The target is the HNH nuclease domain-containing protein from Rogunavirinae.

Target sequence: MIKVKDIIDLINVDSESGVITWKLRDSARPQWNARFAGKRAGNEFQVRTGGKYRRIRFTVNGETATLLEHRMIWEFVNGEIPDGMEIDHIDKDSTNNSISNLRVCNRAQNSSNKDRHADNTSGYKGVSYFKQTDKFRARIMHNGNDMHIGYFDTAEGAHRAYMLKQAELCGEFARG

Starting nanobody, numbered sequentially along the chain: EVQLVESGGGLVQAGGSLRLSCVASGIPSISPHMAWYRQPPGNERDWVATIFGDQTAYADSVKGRFTVSRDNAKNTLYLQMNSLEPEDTATYYCWDLGRNIWGQGTLVTVSS

Structure prediction before any mutation:
């Protein structure tokens, strides 16, 4: 499987702007360099239910792979993405691939958490009301396990804690 | 055993400079893919800079002031920190991303 380490010599990564460009290739024909060197690599494609993403095709030692620009930028900064993890856009704008807008998330956790907001009594995802104590419980699914975050005096407080924990769990791997 | 050891931290006045070193032992060379992170007091560990081959990337807060570099012959990663600000106060860690190994950290304190 082709990884960023296998193709880093072919590209320039501008993690601040979220842009990948082709390097000049000494081994390439002049026509290739005139057309592509220094130009933005890859092409946009539309996801049916999401935004536009950018993908870049590489051929290394006869093996061909297509890599996603935002995943490559995240890997440049933070190293390999573990199996089962996704790279998500913090502001939900999939055209903004700046490293400051990227985070790593557990795919199973994200799917489970989406389903819960429709079924809870508080109206907030991951938040339940406990009538006996007049408290709100925040909890989140992580790696198939239901994690207790805490009890809070208000639904909004519990929801804020849920969102902070979700961001923490999605971002923890990126920091190491 | 492979170990990363940071050094060069200390107390410095705002506007000053420090050069951090991260020395690897137990391997013939550090990986092409190395990074610096920092943990301000009471806060989470934040990305500072990455070097991958001949390419570098910097967090917005340090760009133009900090420079990451390496000396493969000495198995050493460097972070040159100029125009230091009190907000740069943190424990600084090096990370070998190729091996997923962290150093123990070196404390930098910037006084106003």
């Amino acid at each position: 499987m082709i990884k960023v380490k296998d193709i880093i010599d072919l590209i320039n990564v501008d993690s601040e702007s979220g842009v990948i460009t082709w390097k000049l290739r000494d081994s390439a024909r002049p026509q290739w360099n005139a057309r592509f060197a220094g130009k933005r690599a890859g092409n946009e494609f539309q996801v049916r239910t999401g935004g536009k993403y950018r993908r870049i095709r590489f051929t290394v030692n006869g093996e061909t792979a297509t890599l996603l620009e935002h995943r490559m930028i995240w890997e440049f900064v933070n190293g390999e993405i573990p199996d089962g993890m996704e790279i998500d856009h913090i502001d939900k704008d999939s055209t903004n691939n700046s490293i400051s807008n990227l985070r790593v998330c557990n795919r199973a956790q994200n799917s489970s958490n989406k389903d819960r907001h429709a079924d809870n009594t508080s109206g907030y995802k991951g938040v339940s009301y406990f009538k006996q104590t007049d408290k709100f419980r925040a909890r989140i699914m992580h790696n198939g396990n239901d994690m207790h975050i805490g009890y809070f005096d208000t639904a909004e407080g519990a929801h804020r804690a849920y969102m902070l924990k979700q961001a923490e769990l999605c971002g923890e791997f990126a920091r190491g | 055993e492979v170990q990363l050891v940071e050094s060069g931290g200390g107390l410095v006045q705002a506007g000053g400079s420090l050069r951090l070193s991260c020395v690897a032992s137990g391997i013939p060379s550090i990986s092409p893919h190395m990074a610096w992170y920092r943990q301000p007091p009471g806060n989470e560990r934040d990305w500072v800079a990455t070097i991958f081959g001949d390419q570098t990337a910097y967090a917005d807060s340090v760009k133009g002031r900090f420079t990451v570099s390496r000396d493969n012959a000495k198995n050493t990663l460097y972070l040159q920190m100029n125009s230091l600000e009190p907000e740069d106060t943190a424990t600084y860690y090096c990370w070998d991303l190729g091996r997923n190994i962290w150093g123990q950290g070196t404390l930098v304190t910037v006084s106003s």

Every structure and every rise or fall in binding described here is a computational estimate, not a measurement.

## Design 1

Q: What happens when the nanobody has serine in place of Thr50, leucine in place of Phe52 and methionine in place of Leu97?

A: Computed binding goes down sharply, with no reliable pose. Originally, Thr50 hydrogen-bonds to the backbone of target Val77, Phe52 rests against target Lys5, Ile8 and Phe76, and Leu97 meets target Asn78 and Gly79. The starting nanobody remains the working design.

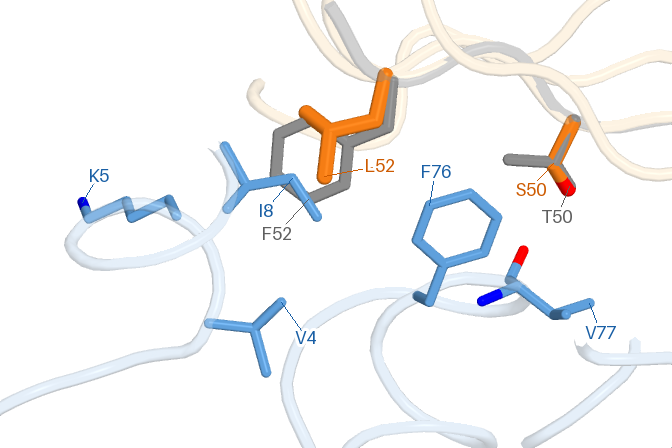
Leu52 and Ser50 overlaid on the earlier pose near target Ile8, Phe76 and Val77, with old side chains gray, new ones orange and target residues blue. Only one of the repeated predictions is pictured each time, with dashes for its possible hydrogen bonds; the text counts only contacts that most of the models share.

## Design 2

Q: What about tyrosine in place of Phe52, leucine in place of Gln55 and isoleucine in place of Thr56?

A: Computed binding goes far down, and the pose becomes uncertain. Gln55 hydrogen-bonds to the backbone of target Ile11 and Val13, which a leucine side chain cannot do. Thr56 only grazes the target. None is kept.

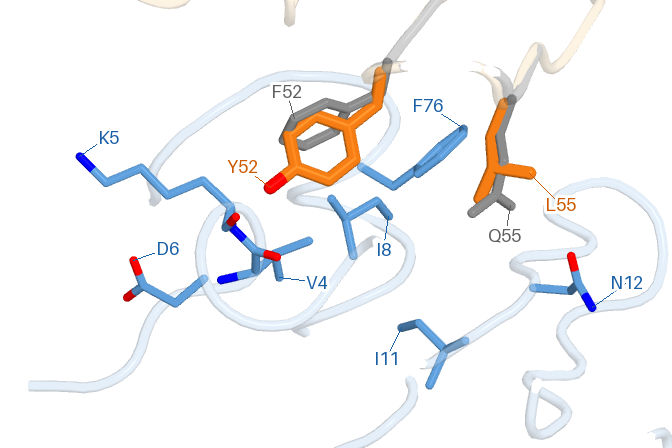
Tyr52 and Leu55 overlaid near target Ile8, Ile11 and Phe76.

## Design 3

Q: How does the nanobody fare with threonine in place of both Asp54 and Gln55, and glutamate in place of Leu97?

A: Computed binding goes down steeply, without a dependable pose. Threonine lacks the charge for Asp54's salt bridge to target Lys23, and may be too short for Gln55's hydrogen bonds. All are discarded.

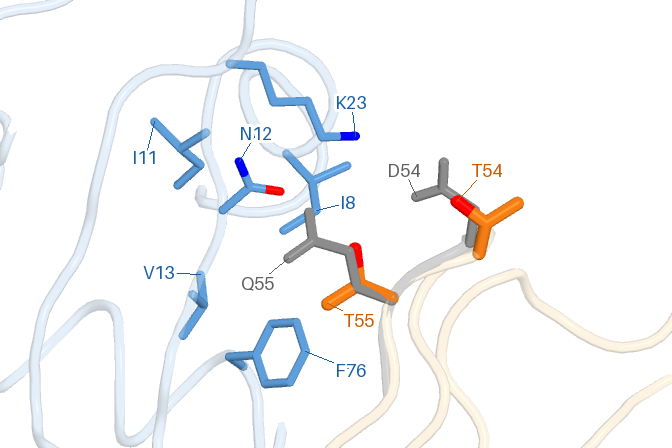
Thr54 and Thr55 overlaid near target Ile11, Val13 and Lys23.

## Design 4

Q: What follows from tryptophan in place of Phe52, serine in place of Asp54 and glycine in place of Thr56?

A: Computed binding goes down heavily, so the working design stands. No trustworthy pose emerges, but serine removes the charge facing target Lys23, and tryptophan may crowd target Ile8 and Phe76.

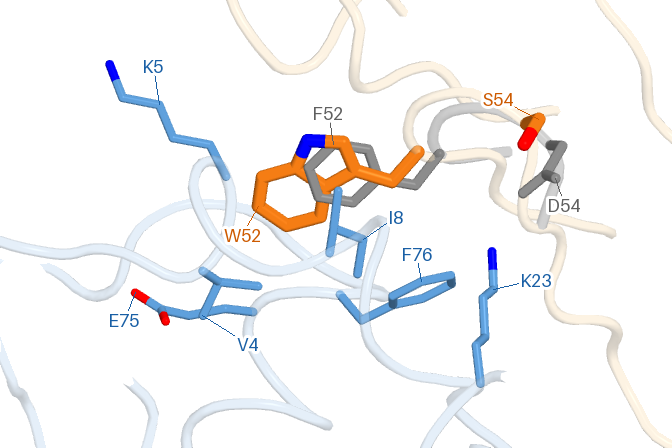
Trp52 and Ser54 with target Ile8, Lys23 and Phe76.

## Design 5

Q: What is the effect of valine in place of Thr50 and phenylalanine in place of both Asp54 and Ala57?

A: Computed binding goes far down, with no settled placement. Thr50's hydroxyl and Asp54's charge disappear, and a ring may not fit where little Ala57 touches target Phe76. Nothing carries forward.

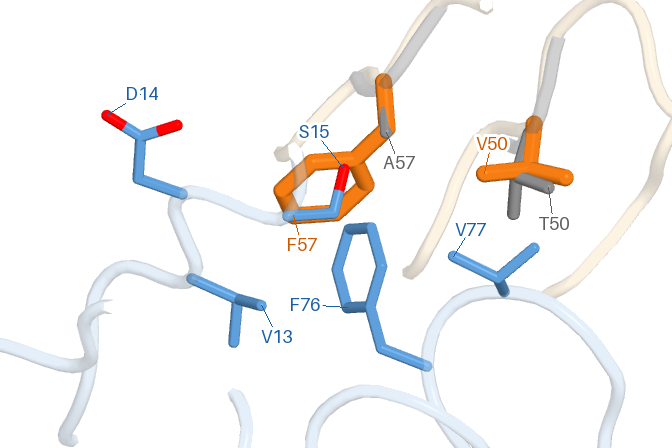
Phe57 and Val50 overlaid near target Val13, Phe76 and Val77.

## Design 6

Q: What happens with leucine in place of Phe52, asparagine in place of Gln55 and lysine in place of Asn100?

A: Computed binding goes up, and this becomes the working design. Leu52 keeps phenylalanine's contacts. Asn55 retains the backbone hydrogen bonds to target Ile11 and Val13, adds one to Ile8, and nestles against Ile8, Asn12 and Val13 as well as Phe76. The shorter amide may suit this stretch of backbone better.

Lys100 forms a salt bridge with target Glu80, where Asn100 had no steady partner. The pose shifts, and the nanobody's Tyr37 and Trp95 lose contact with target Asn78. No single substitution can be credited.

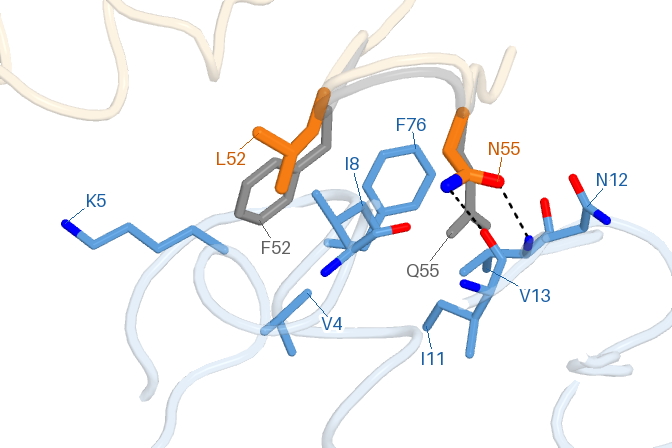
Asn55 and Leu52 near target Ile8, Ile11, Val13 and Phe76, with the old binder overlaid on the new pose.

## Design 7

Q: What about asparagine in place of Asp54, glutamine in place of Asn55 and valine in place of Ala57?

A: Computed binding goes down sharply, and the pose is unreliable. Asn54 has aspartate's shape without the charge that pairs with target Lys23, while the other substitutions add bulk beside target Phe76. All are dropped.

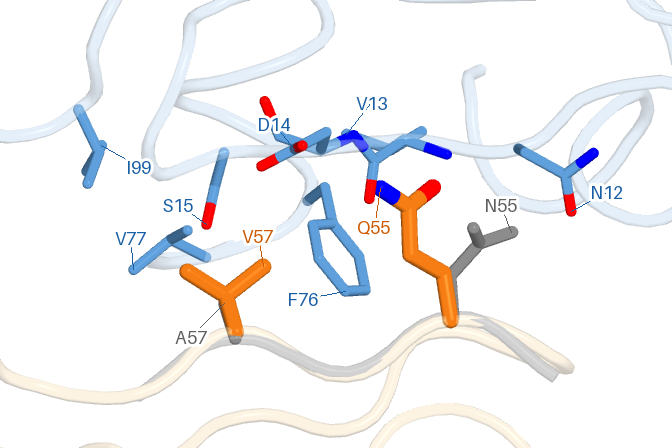
Gln55 and Val57 overlaid near target Asn12, Val13 and Phe76.

## Design 8

Q: How does the nanobody respond to proline in place of Thr50, tyrosine in place of Asn55 and glycine in place of Leu97?

A: Computed binding goes far down, leaving no credible pose. Proline cannot supply Thr50's hydrogen bond, tyrosine is unlikely to reproduce Asn55's, and glycine has no side chain to meet target Asn78. The working design stays.

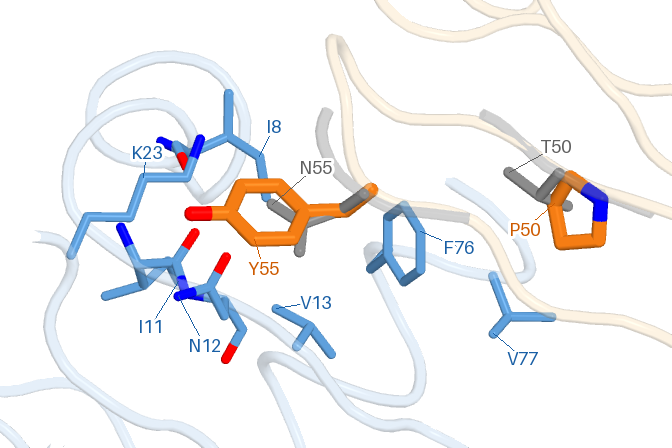
Tyr55 and Pro50 overlaid near target Ile11, Val13 and Val77.

## Design 9

Q: What comes of valine in place of His33, aspartate in place of Gly53 and glycine in place of Asn55?

A: Computed binding goes down steeply, with the placement unresolved. His33 lies against target Phe76 and hydrogen-bonds to its backbone, a bond valine's side chain cannot make. Asn55's amide is gone too, and Asp53 might repel nearby target Asp9. None is retained.

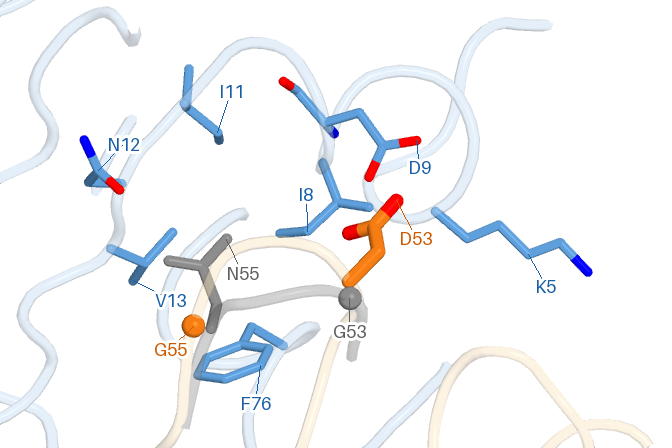
Gly55 and Asp53 overlaid near target Asp9, Ile11 and Val13.

## Design 10

Q: What happens with valine in place of Asp54, serine in place of Leu97 and glutamine in place of Lys100?

A: A large drop in computed binding rules this design out. There is no dependable pose to inspect, but the charges that paired with target Lys23 and Glu80 are both removed.

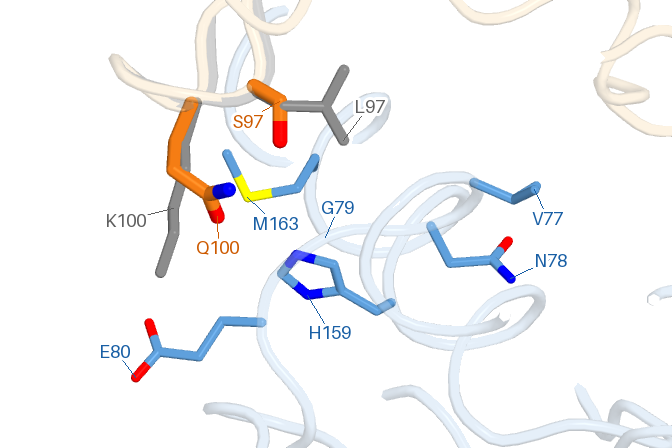
Ser97 and Gln100 overlaid near target Asn78, Gly79 and Glu80.

## Design 11

Q: What about serine in place of Leu52, arginine in place of Asn55 and proline in place of Leu97?

A: Computed binding goes down heavily, and the pose is in doubt. Serine offers little to the nonpolar target Ile8 and Phe76, and arginine may be too long for Asn55's site. All are set aside.

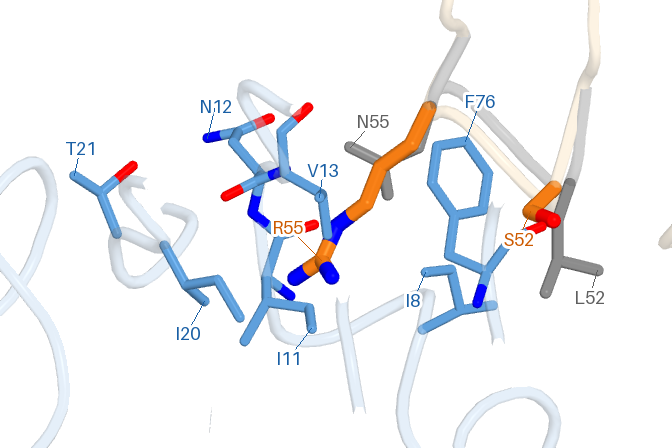
Arg55 and Ser52 overlaid near target Ile8, Val13 and Phe76.

## Design 12

Q: What is the effect of threonine in place of Pro28, alanine in place of Pro32 and phenylalanine in place of Leu97?

A: Computed binding goes up, and all three enter the working design. By now Leu97 touches only target Asn78, whereas Phe97 also reaches Gly79, perhaps because a flat ring lies well against glycine. Positions 28 and 32 in CDR1 make no steady contact before or after, though they could contribute through loop shape.

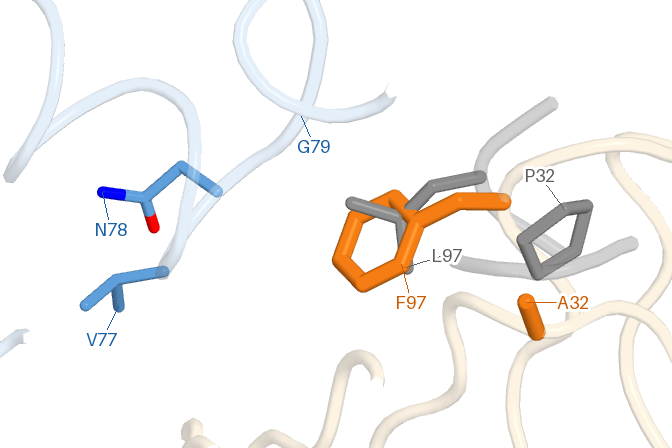
Phe97 and Ala32 with target Val77, Asn78 and Gly79.

## Design 13

Q: What follows from isoleucine in place of Thr50, glutamate in place of Asp54 and histidine in place of Phe97?

A: Computed binding goes far down, with no reliable placement. Glutamate preserves the charge but lengthens its reach, isoleucine lacks the hydroxyl for target Val77's backbone, and histidine brings a more polar ring. None is adopted.

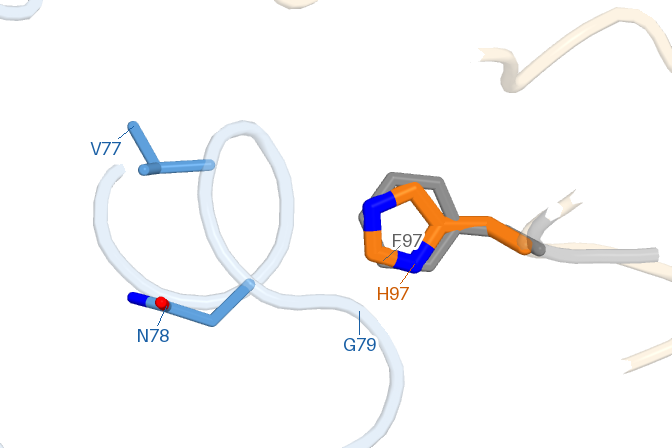
His97 with target Val77, Asn78 and Gly79.

## Design 14

Q: How does the nanobody fare with threonine in place of His33, phenylalanine in place of Asp54 and serine in place of Thr56?

A: Computed binding goes down sharply, and the design is dropped. Its pose is uncertain, but threonine may not reach target Phe76 as His33 does, and phenylalanine cannot form the salt bridge to target Lys23.

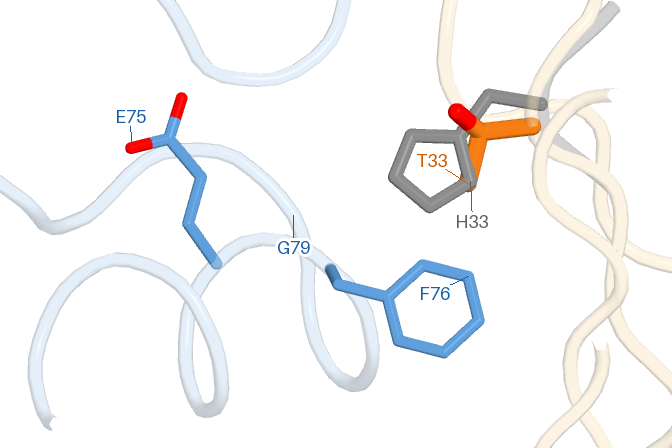
Thr33 overlaid near target Glu75, Phe76 and Gly79.

## Design 15

Q: What happens with valine in place of Thr50, phenylalanine in place of Leu52 and valine in place of Trp95?

A: Computed binding goes down, so the working design stands. Val50 still touches target Phe76 and Val77 but loses the hydrogen bond. Phe52 adds contact with target Val4, yet the pose shifts and the nanobody's Asn55 no longer rests against target Ile8. Position 95 has no steady contact either way. The losses plausibly outweigh the gain.

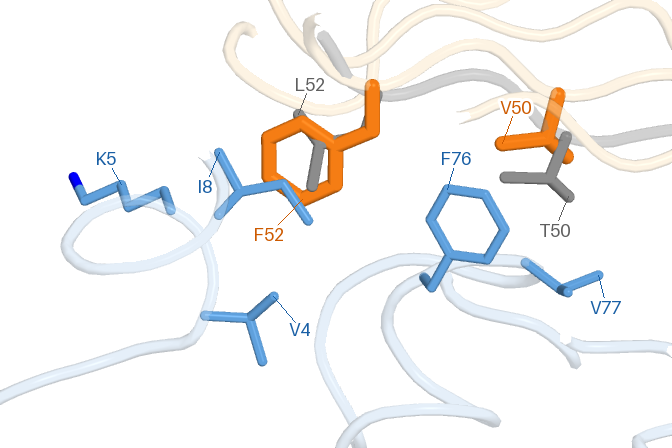
Phe52 and Val50 with target Val4, Ile8, Phe76 and Val77.

## Design 16

Q: What about phenylalanine in place of Leu52, glutamine in place of Asn55 and leucine in place of Phe97?

A: Computed binding goes far down, and these reversions are discarded. Phe52 matches leucine's contacts, but Gln55 loses the hydrogen bond to target Ile8 and the close fit against Ile8 and Val13. Leu97 misses target Gly79, and in the shifted pose the nanobody's Thr50 leaves target Phe76. This suggests that the replaced trio fits better as a set.

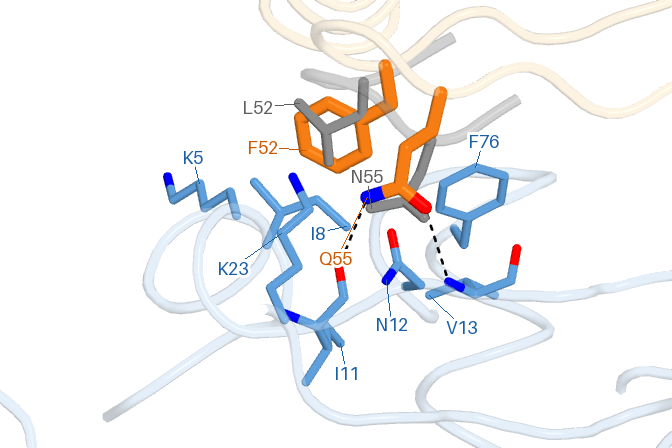
Gln55 and Phe52 with target Ile8, Ile11, Val13 and Phe76.

## Design 17

Q: What comes of leucine in place of Ser29, serine in place of Ile30 and threonine in place of Ser31?

A: Computed binding goes up, giving a new working design. These CDR1 positions have no steady target contact before or after, so contacts do not explain the gain.

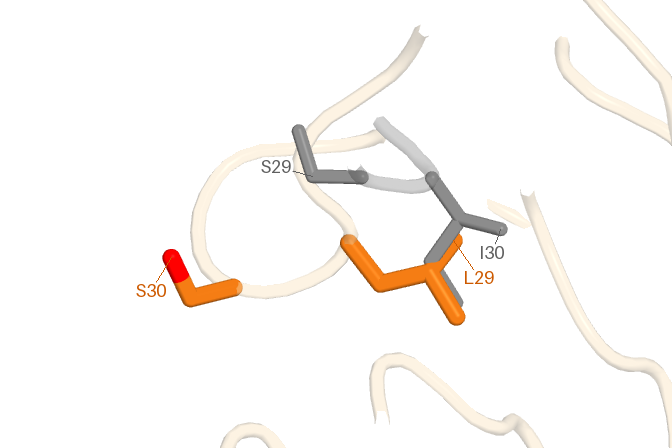
Leu29 and Ser30, with the old binder overlaid on the new pose and no target residue near enough to draw.

## Design 18

Q: What happens with threonine in place of His33, arginine in place of Leu52 and histidine in place of Phe97?

A: Computed binding goes down steeply, without a trustworthy pose. Arginine would bring positive charge near target Lys5 and nonpolar Ile8, while the rings that met target Phe76 and Gly79 are replaced. None is kept.

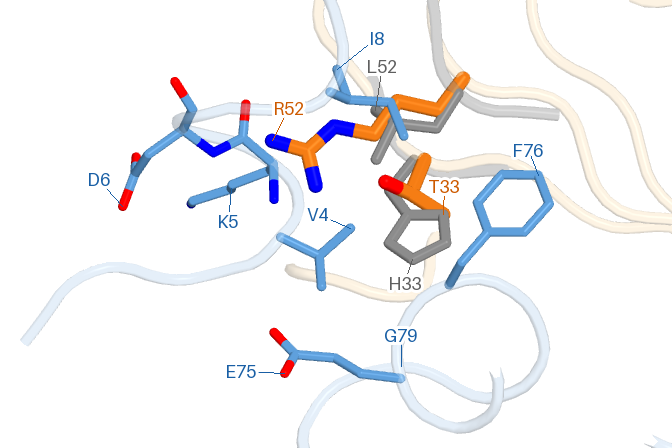
Arg52 and Thr33 overlaid near target Lys5, Ile8 and Phe76.

## What the predictions favor

Design 17 is the best overall, with a confidently modelled interface and computed binding far above the start.

Final sequence: EVQLVESGGGLVQAGGSLRLSCVASGITLSTAHMAWYRQPPGNERDWVATILGDNTAYADSVKGRFTVSRDNAKNTLYLQMNSLEPEDTATYYCWDFGRKIWGQGTLVTVSS

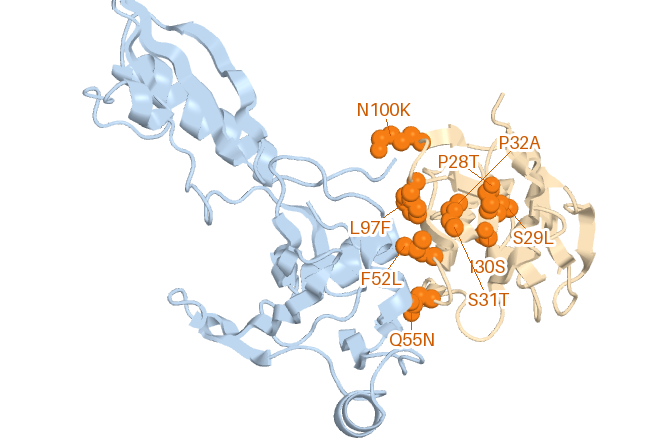
The final complex, with the target pale blue, the binder pale orange and side chains that differ from the start as orange spheres.

The predictions favor a binder that surrounds target Phe76, using His33, Thr50, Leu52, Asn55 and small Ala57. Three of these also hydrogen-bond to the target's backbone: histidine at 33 to Phe76, threonine at 50 to Val77, and the short amide at 55 to Ile8, Ile11 and Val13. Position 52 suits a moderately sized nonpolar side chain against target Lys5, Ile8 and Phe76.

Around this core, the nanobody's Trp47 meets target Val77, and Phe97 covers target Asn78 and Gly79. Asp54 pairs with target Lys23, and Lys63 with target Glu16. Lys100 is retained, although its salt bridge is not among the final contacts.

Since substitutions always come in groups, the cautions are inferences. The predictions argue against removing the backbone hydrogen bonds, replacing Asp54, enlarging Asn55 or Ala57, or putting polar or charged side chains at 52 or 97.